# Shaping a nanobody interface against ribosomal protein bS20c

The target is bS20c, a protein of the small ribosomal subunit from the red algal group Rhodymeniophycidae, possibly represented here by a single domain.

Target sequence: MSQISSTTKKKRITLRNRHRNKRYKLSIKVAIKRYLSSVQSSQNNEKISTICQKNLSLVYKRIDKAVKRKVMHQNTASRKKAKLAKIINYTSIN

The binder is a nanobody (VHH) of 114 residues.

Starting sequence: QVQLVESGGGLVQVGGSLRLSCVVSGSISDFLLMGWYRQAPGKRREMVADIFVFGVTLYAGSVKGRFTISRDNAKKTSYLQMNNVKPEDTGVYYCRLVSKSDYWGQGTQVTVSS

The two are predicted to dock like this:
Amino acid sequence: MSQISSTTKKKRITLRNRHRNKRYKLSIKVAIKRYLSSVQSSQNNEKISTICQKNLSLVYKRIDKAVKRKVMHQNTASRKKAKLAKIINYTSIN
Amino acid sequence: QVQLVESGGGLVQVGGSLRLSCVVSGSISDFLLMGWYRQAPGKRREMVADIFVFGVTLYAGSVKGRFTISRDNAKKTSYLQMNNVKPEDTGVYYCRLVSKSDYWGQGTQVTVSS
């Protein structure tokens, strides 16, 4: 019997945390892609910003949840939100 | 001063492959997306592929599964791998960079022949 008890517990805790963090990160990634897809399919008018803003609000909500659960640091979250908000202004290529 | 230089355009047979490159010269303080757009004769310019900050990629429906956009940050280069090309892929391909400003390359011609 190796020194499995302590090493196995550390391995299980590490895997559990990795899986939980991956789920939060995936949830954010899905929301970001939905938002960016709505920005890309914009029809170059004011009504399009309502759909994009609703999707962006969802991204913010999921980022905030990840910060609350300590999956993402607050400084990282602030930078992501700021960059994502800027992208809505570049919807009008063709 | 920021400049975008495309390369890799040319003549390609239907079903063939081509790889476009776009090198960014100059200083970039912030980066939101790099993209590839195309314009066929008599048509308006359309998005082909975008790669956003954080690595999210989006594709036009007509190229999904055939084209792949990627980025090499160390080389300040964006790539468009075009596989299984079709006649409708013919056009001038433009590289785009969005940061503080909206930058465009001069374009590279891609011609798909049967």

Residues are numbered sequentially along each chain, without an antibody numbering scheme. All structures and binding outcomes in this account are computed rather than measured.

The site combines a helical surface, including target Lys33 to Gln40 and Lys80 to Ile87, with a loop bearing Tyr90 and Ile93. The nanobody's CDR2 initially lies against the helices, its Asp50 hydrogen-bonding to target Gln40. In CDR1, Asp30 forms salt bridges with target Lys83 and Lys86, while CDR3 meets target Tyr90. Each design is built from, and compared with, the best design so far.

## 1. K100R

Following K100R in CDR3, predicted binding to the target is essentially unaltered. Binder Lys100 makes a backbone hydrogen bond with target Tyr90, and arginine preserves it. A backbone contact plausibly has little to gain from exchanging one long, positive side chain for another. The starting design is retained.

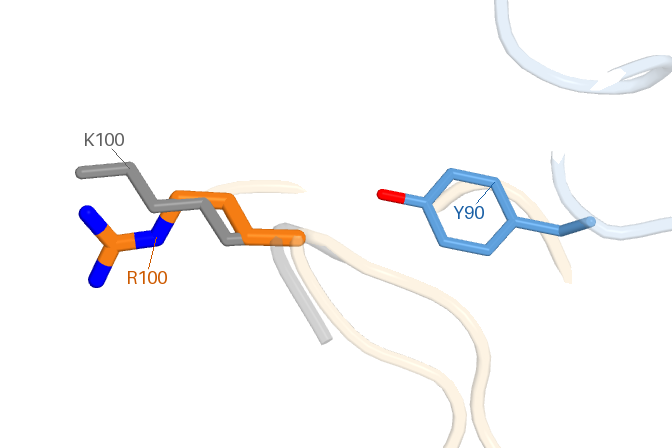
K100R beside target Tyr90, with the old side chain in gray, the new one in orange and target residues in blue. Throughout, dashed lines are the polar contacts of just the one model drawn; the text follows the consensus of the predictions, so the two can differ.

## 2. R96F and K100W

With the CDR3 swaps R96F and K100W, predicted affinity is severely compromised. Binder Arg96 previously grazes target Tyr90, and Lys100 makes the backbone hydrogen bond, but the variant cannot be placed reliably on the target. Replacing flexible, charged side chains with rigid aromatics may disturb the loop, although neither swap can be blamed separately. Both are discarded.

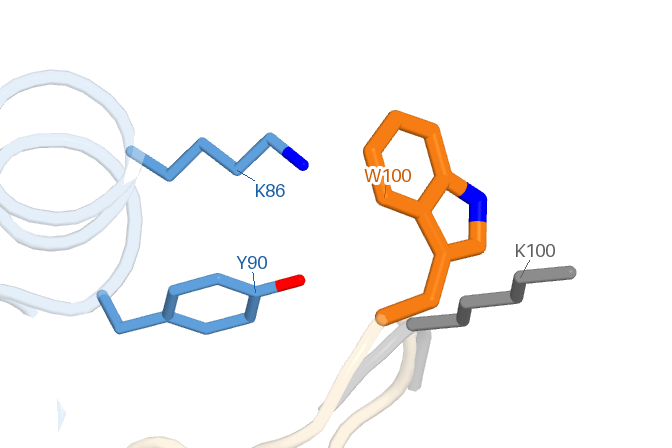
K100W near target Lys86 and Tyr90, with the variant laid onto the earlier design's pose.

## 3. L58F

Where L58F is made in CDR2, the binder's predicted affinity climbs. Leu58 rests against target Lys33, Leu36, Ser37 and Gln40; phenylalanine gives up Lys33 and keeps the others. Since no new partner appears, the benefit may come from a broad, flat ring fitting this helical face more closely. This becomes the best design so far.

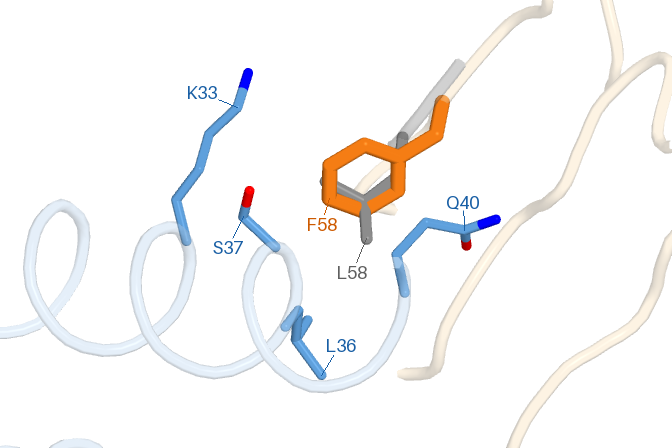
L58F against target Lys33, Leu36, Ser37 and Gln40.

## 4. F52Y and F54Y

When F52Y and F54Y are introduced into CDR2, predicted binding improves. Binder Tyr52 keeps the phenylalanine's contacts with target Leu36 and Ile87, adds packing with Val39 and Gln40, and hydrogen-bonds to Gln40 and Gln43. Binder Tyr54 retains target Lys80 and Leu84 but leaves Lys83, while binder Asp50 now also packs against Gln40.

Tyrosine seems suited to a surface where hydrophobic residues border glutamine amides, as it offers both a ring and a hydroxyl. The gain nevertheless belongs to the pair, and both swaps are carried forward.

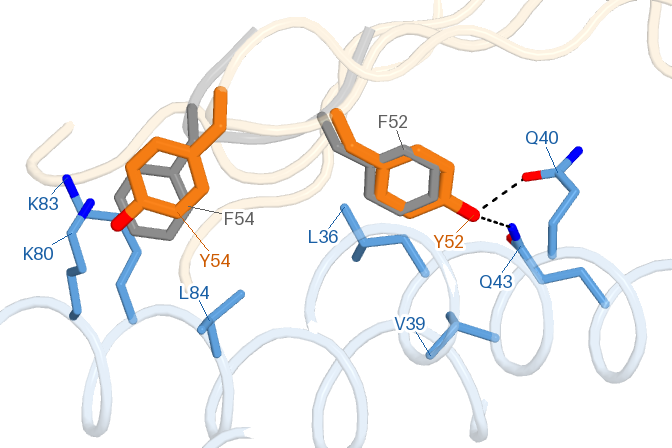
F52Y and F54Y among target Leu36, Val39, Gln40, Gln43, Lys80, Lys83 and Leu84.

## 5. Y52G

With Y52G introduced, the expected affinity falls sharply. Glycine removes the CDR2 side chain that spans target Leu36 and Ile87 and bonds to Gln40 and Gln43, and no dependable binding arrangement emerges. An empty space at the interface, perhaps with a looser backbone, is a likely cause. Tyr52 stays.

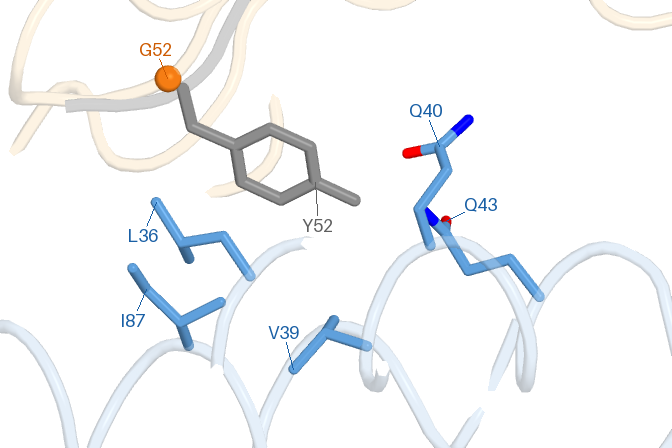
Y52G near target Leu36, Val39, Gln40, Gln43 and Ile87, with the variant laid onto the earlier design's pose.

## 6. Y52F and F58L

Owing to the CDR2 reversions Y52F and F58L, the modelled complex weakens greatly. Binder Phe52 touches only target Leu36 and Ile87, without the glutamine hydrogen bonds, and Leu58 keeps Ser37 and Gln40 but misses Leu36. Binder Leu32 also loses target Ile87 and Tyr90.

New contacts elsewhere, including a hydrogen bond from binder Arg96 to the Tyr90 backbone, do not compensate. Tyr54 is still present, so it appears unable to sustain the earlier gains alone. Neither reversion is kept.

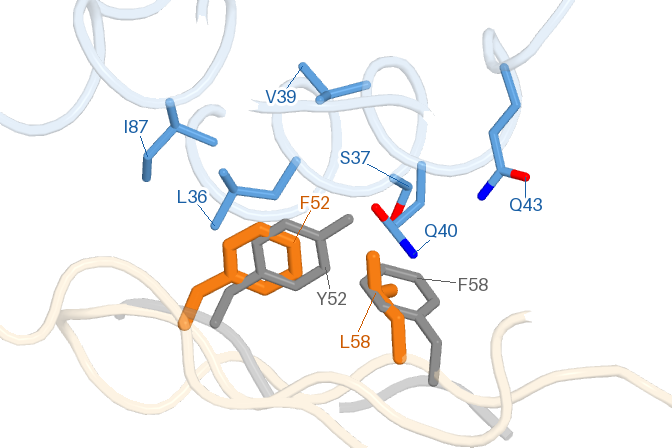
Y52F and F58L facing target Leu36, Ser37, Val39, Gln40, Gln43 and Ile87.

## 7. V98F

Following V98F in CDR3, computed binding is about the same. Valine contacts target Tyr90 and Thr91, whereas phenylalanine contacts only Tyr90. Binder Leu32 and Val53 lose their packing with target Tyr90 and Lys83, respectively, and Tyr52 loses its bond to Gln43. The larger ring may offset these losses, but the swap is not adopted here.

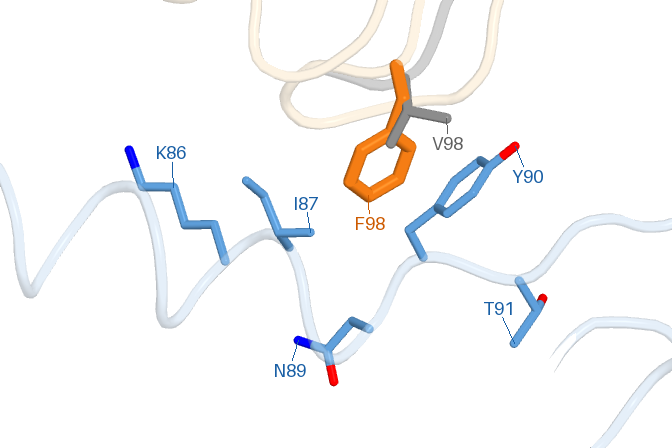
V98F beside target Lys86, Ile87, Asn89, Tyr90 and Thr91.

## 8. D50P and F58R

For D50P with F58R, both in CDR2, predicted affinity is heavily compromised. Binder Asp50 previously bonds to target Gln40, and Phe58 covers Leu36, Ser37 and Gln40; the variant has no trustworthy pose. Proline cannot supply the side-chain hydrogen bond and may distort the backbone, while arginine brings positive charge toward an already basic protein. Either could be responsible, and both are dropped.

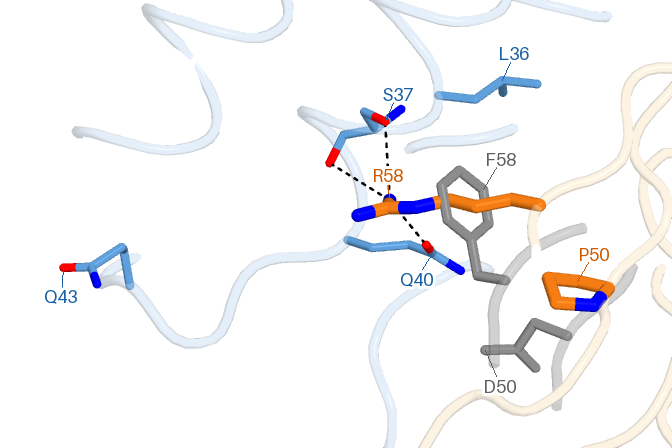
D50P and F58R with target Leu36, Ser37, Gln40 and Gln43.

## 9. L33V

Where L33V is made in CDR1, predicted affinity is preserved. Binder Leu33 only brushes target Gln43 and Thr91, and the shorter valine only brushes Thr91. Binder Tyr52 also loses contact with target Val39. In this arrangement position 33 seems too peripheral for the shortening to matter, and the best design so far is unchanged.

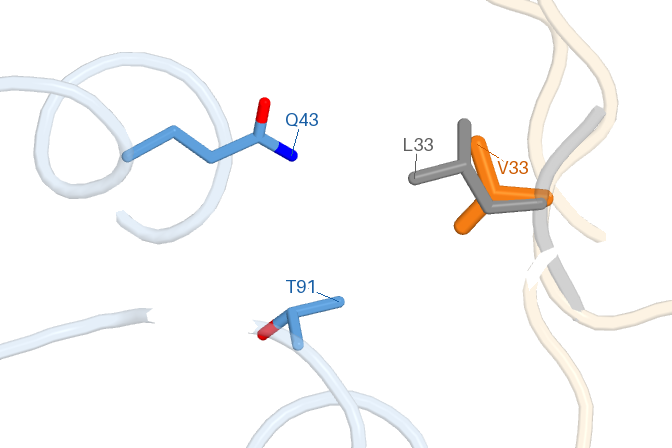
L33V near target Gln43 and Thr91.

## 10. L33V and V98F

When L33V and V98F are introduced together, predicted binding improves. The nanobody shifts on the target: Val33 in CDR1 now packs against target Tyr90, and Phe98 in CDR3 against Asn89 and Tyr90. Binder Asp50 and framework Tyr37 gain hydrogen bonds to Tyr90, and Asp30 adds packing with Lys83. In exchange, binder Leu32 leaves Tyr90, Tyr52 leaves Val39, and Asp50 no longer packs on Gln40, though it still bonds to it.

Neither swap helps alone. A smaller residue at 33 and a larger one at 98 may together reshape the surface to hold Tyr90 more snugly. Both enter the best design so far.

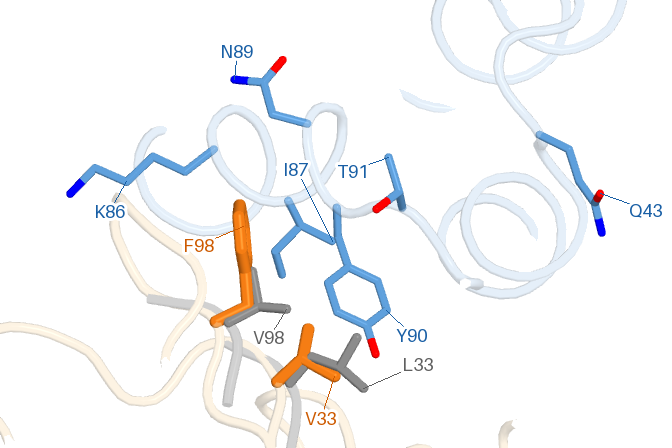
L33V and V98F with target Gln43, Lys86, Ile87, Asn89, Tyr90 and Thr91.

## 11. V56T and R96T

With V56T in CDR2 and R96T in CDR3, modelled affinity drops steeply. Beforehand, binder Val56 touches target Leu36, while Arg96 packs against and hydrogen-bonds to Tyr90 and also bonds to the Thr91 backbone. Afterward, the binder's placement is uncertain. Threonine probably lacks arginine's reach, and at 56 it sets a hydroxyl near a hydrophobic partner. The effects cannot be separated, and neither swap is kept.

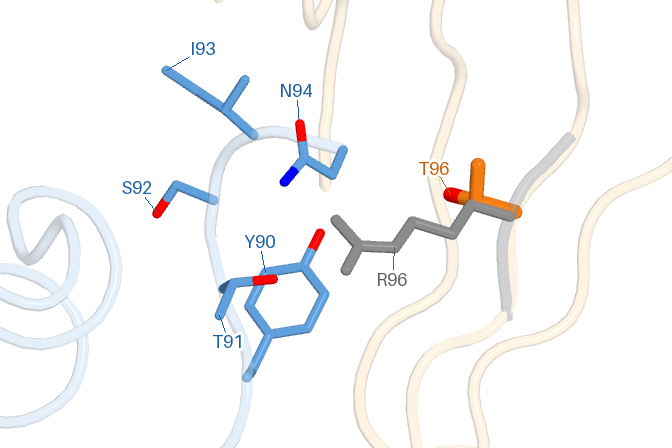
R96T near the target stretch from Tyr90 to Asn94, with the variant laid onto the earlier design's pose.

## 12. D30E and S99D

After D30E in CDR1 and S99D in CDR3, the predicted complex is about as stable as before. Binder Glu30 keeps the salt bridge to target Lys86 and the packing with Lys83, but loses the Lys83 salt bridge. Position 99 has no consistent target contact with either residue. Retaining an acid near these lysines may be sufficient. The swaps are not taken forward.

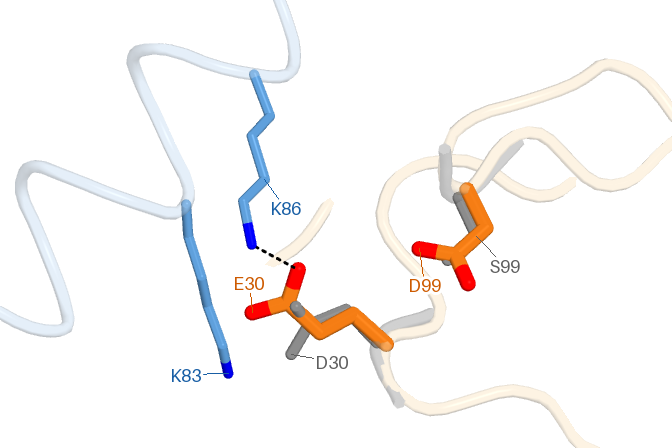
D30E and S99D, shown with target Lys83 and Lys86.

## 13. V33S

Following V33S in CDR1, predicted binding is reduced. Unlike valine, serine makes no lasting contact with target Tyr90. The pose shifts, and binder Tyr37 and Asp50 lose their hydrogen bonds to that tyrosine. Renewed packing by binder Leu32 on Tyr90 and Val53 on Lys83 does not make up the difference. Valine's compact hydrophobic surface probably helps position the target ring, and it is retained.

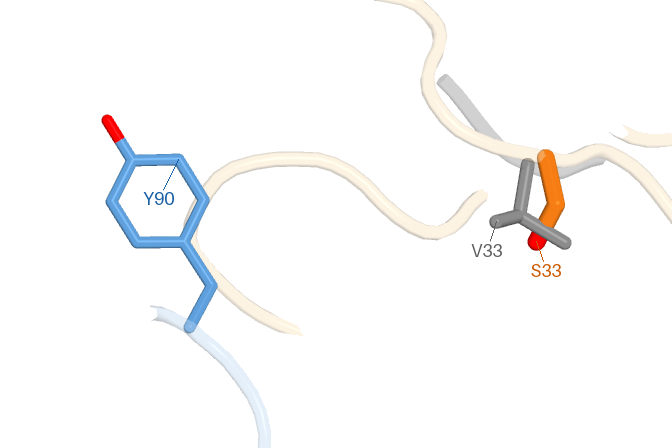
V33S beside target Tyr90.

## 14. Y52S

For Y52S in CDR2, expected affinity is badly compromised. Binder Tyr52 by now contacts target Leu36, Gln40, Ile87 and Tyr90 and hydrogen-bonds to Gln40; with serine, no convincing complex is predicted. As glycine fares similarly, the position seems to need the ring's bulk and reach, which a hydroxyl alone cannot replace. The swap is discarded.

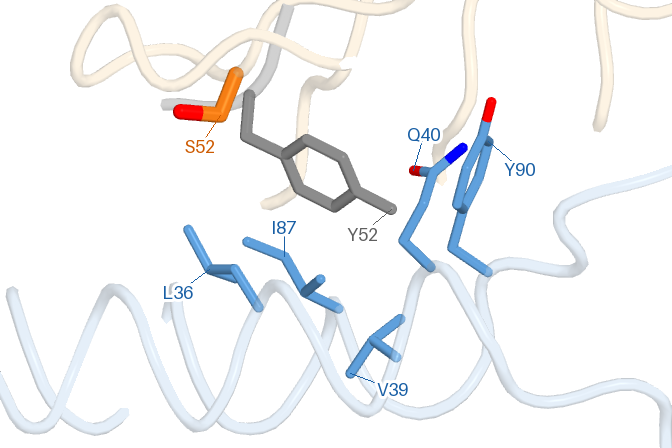
Y52S near target Leu36, Val39, Gln40, Ile87 and Tyr90, with the variant laid onto the earlier design's pose.

## 15. Y54N

Where Y54N is made in CDR2, predicted affinity falls a long way. Binder Tyr54 lies against target Ile32, Lys80 and Leu84. With asparagine the nanobody adopts a different pose, in which this residue touches Val39 and bonds to the Ile87 backbone. A small amide presumably cannot cover the original, largely hydrophobic patch. Tyr54 remains.

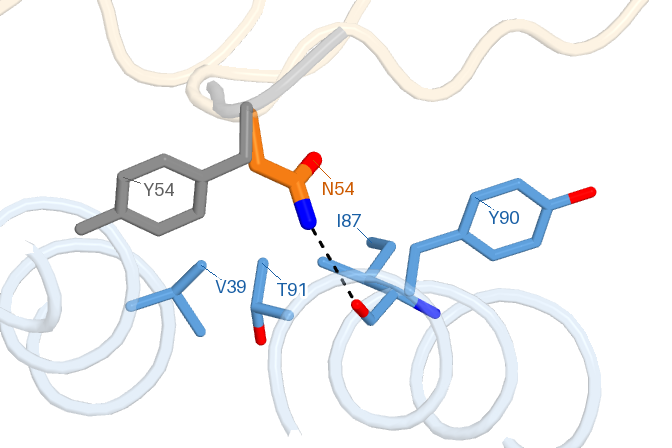
Y54N with target Val39, Ile87, Tyr90 and Thr91, with the old binder laid onto the new pose.

## 16. D50E and Y54V

When D50E and Y54V are introduced into CDR2, predicted binding declines. The pose again differs: binder Glu50 forms a salt bridge with target Lys83 in place of aspartate's bonds to Gln40 and Tyr90, and Val54 meets Gln43, Tyr90 and Thr91 instead of Ile32, Lys80 and Leu84. Losing the ring may again release the original pose, although the longer acid could also contribute. Neither swap is kept.

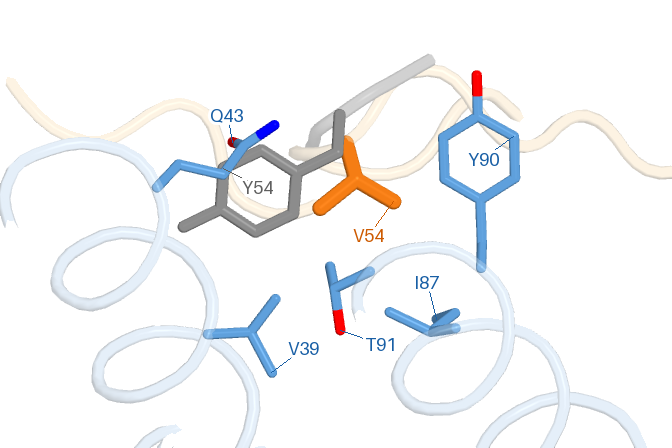
Y54V with target Val39, Gln43, Ile87, Tyr90 and Thr91, with the old binder laid onto the new pose.

## The resulting design and what the predictions favor

The best overall is design 10, carrying L33V, F52Y, F54Y, L58F and V98F. Its interface is modelled with confidence, and it is predicted to bind far better than the starting nanobody.

Final sequence: QVQLVESGGGLVQVGGSLRLSCVVSGSISDFLVMGWYRQAPGKRREMVADIYVYGVTFYAGSVKGRFTISRDNAKKTSYLQMNNVKPEDTGVYYCRLFSKSDYWGQGTQVTVSS

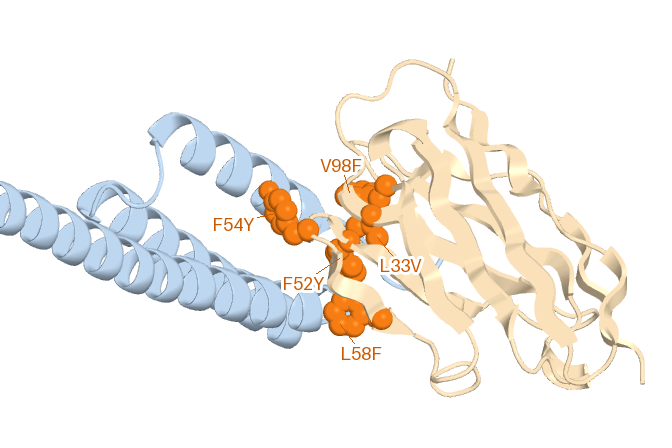
The whole final complex, with the target in pale blue, the binder in pale orange and side chains that differ from the start as orange spheres.

On the target's helices, the predictions favor aromatic CDR2 residues: Tyr52 spanning target Leu36 and Ile87 while bonding to Gln40, Tyr54 covering Ile32, Lys80 and Leu84, and Phe58 lying along Leu36, Ser37 and Gln40.

Around target Tyr90, they favor a small hydrophobic residue at binder position 33 paired with phenylalanine at 98, supported by hydrogen bonds from Tyr37, Asp50 and Arg96. An acid at position 30 complements target Lys83 and Lys86, while the swaps D30E with S99D, and K100R, bring no predicted gain.

The predictions argue against small side chains at 52 or 54 and against serine at 33. Replacing Asp50 or Arg96 also looks risky, although each is changed only alongside another residue. The favored binder combines broad aromatic packing on the helices with a close, hydrogen-bonded fit around target Tyr90.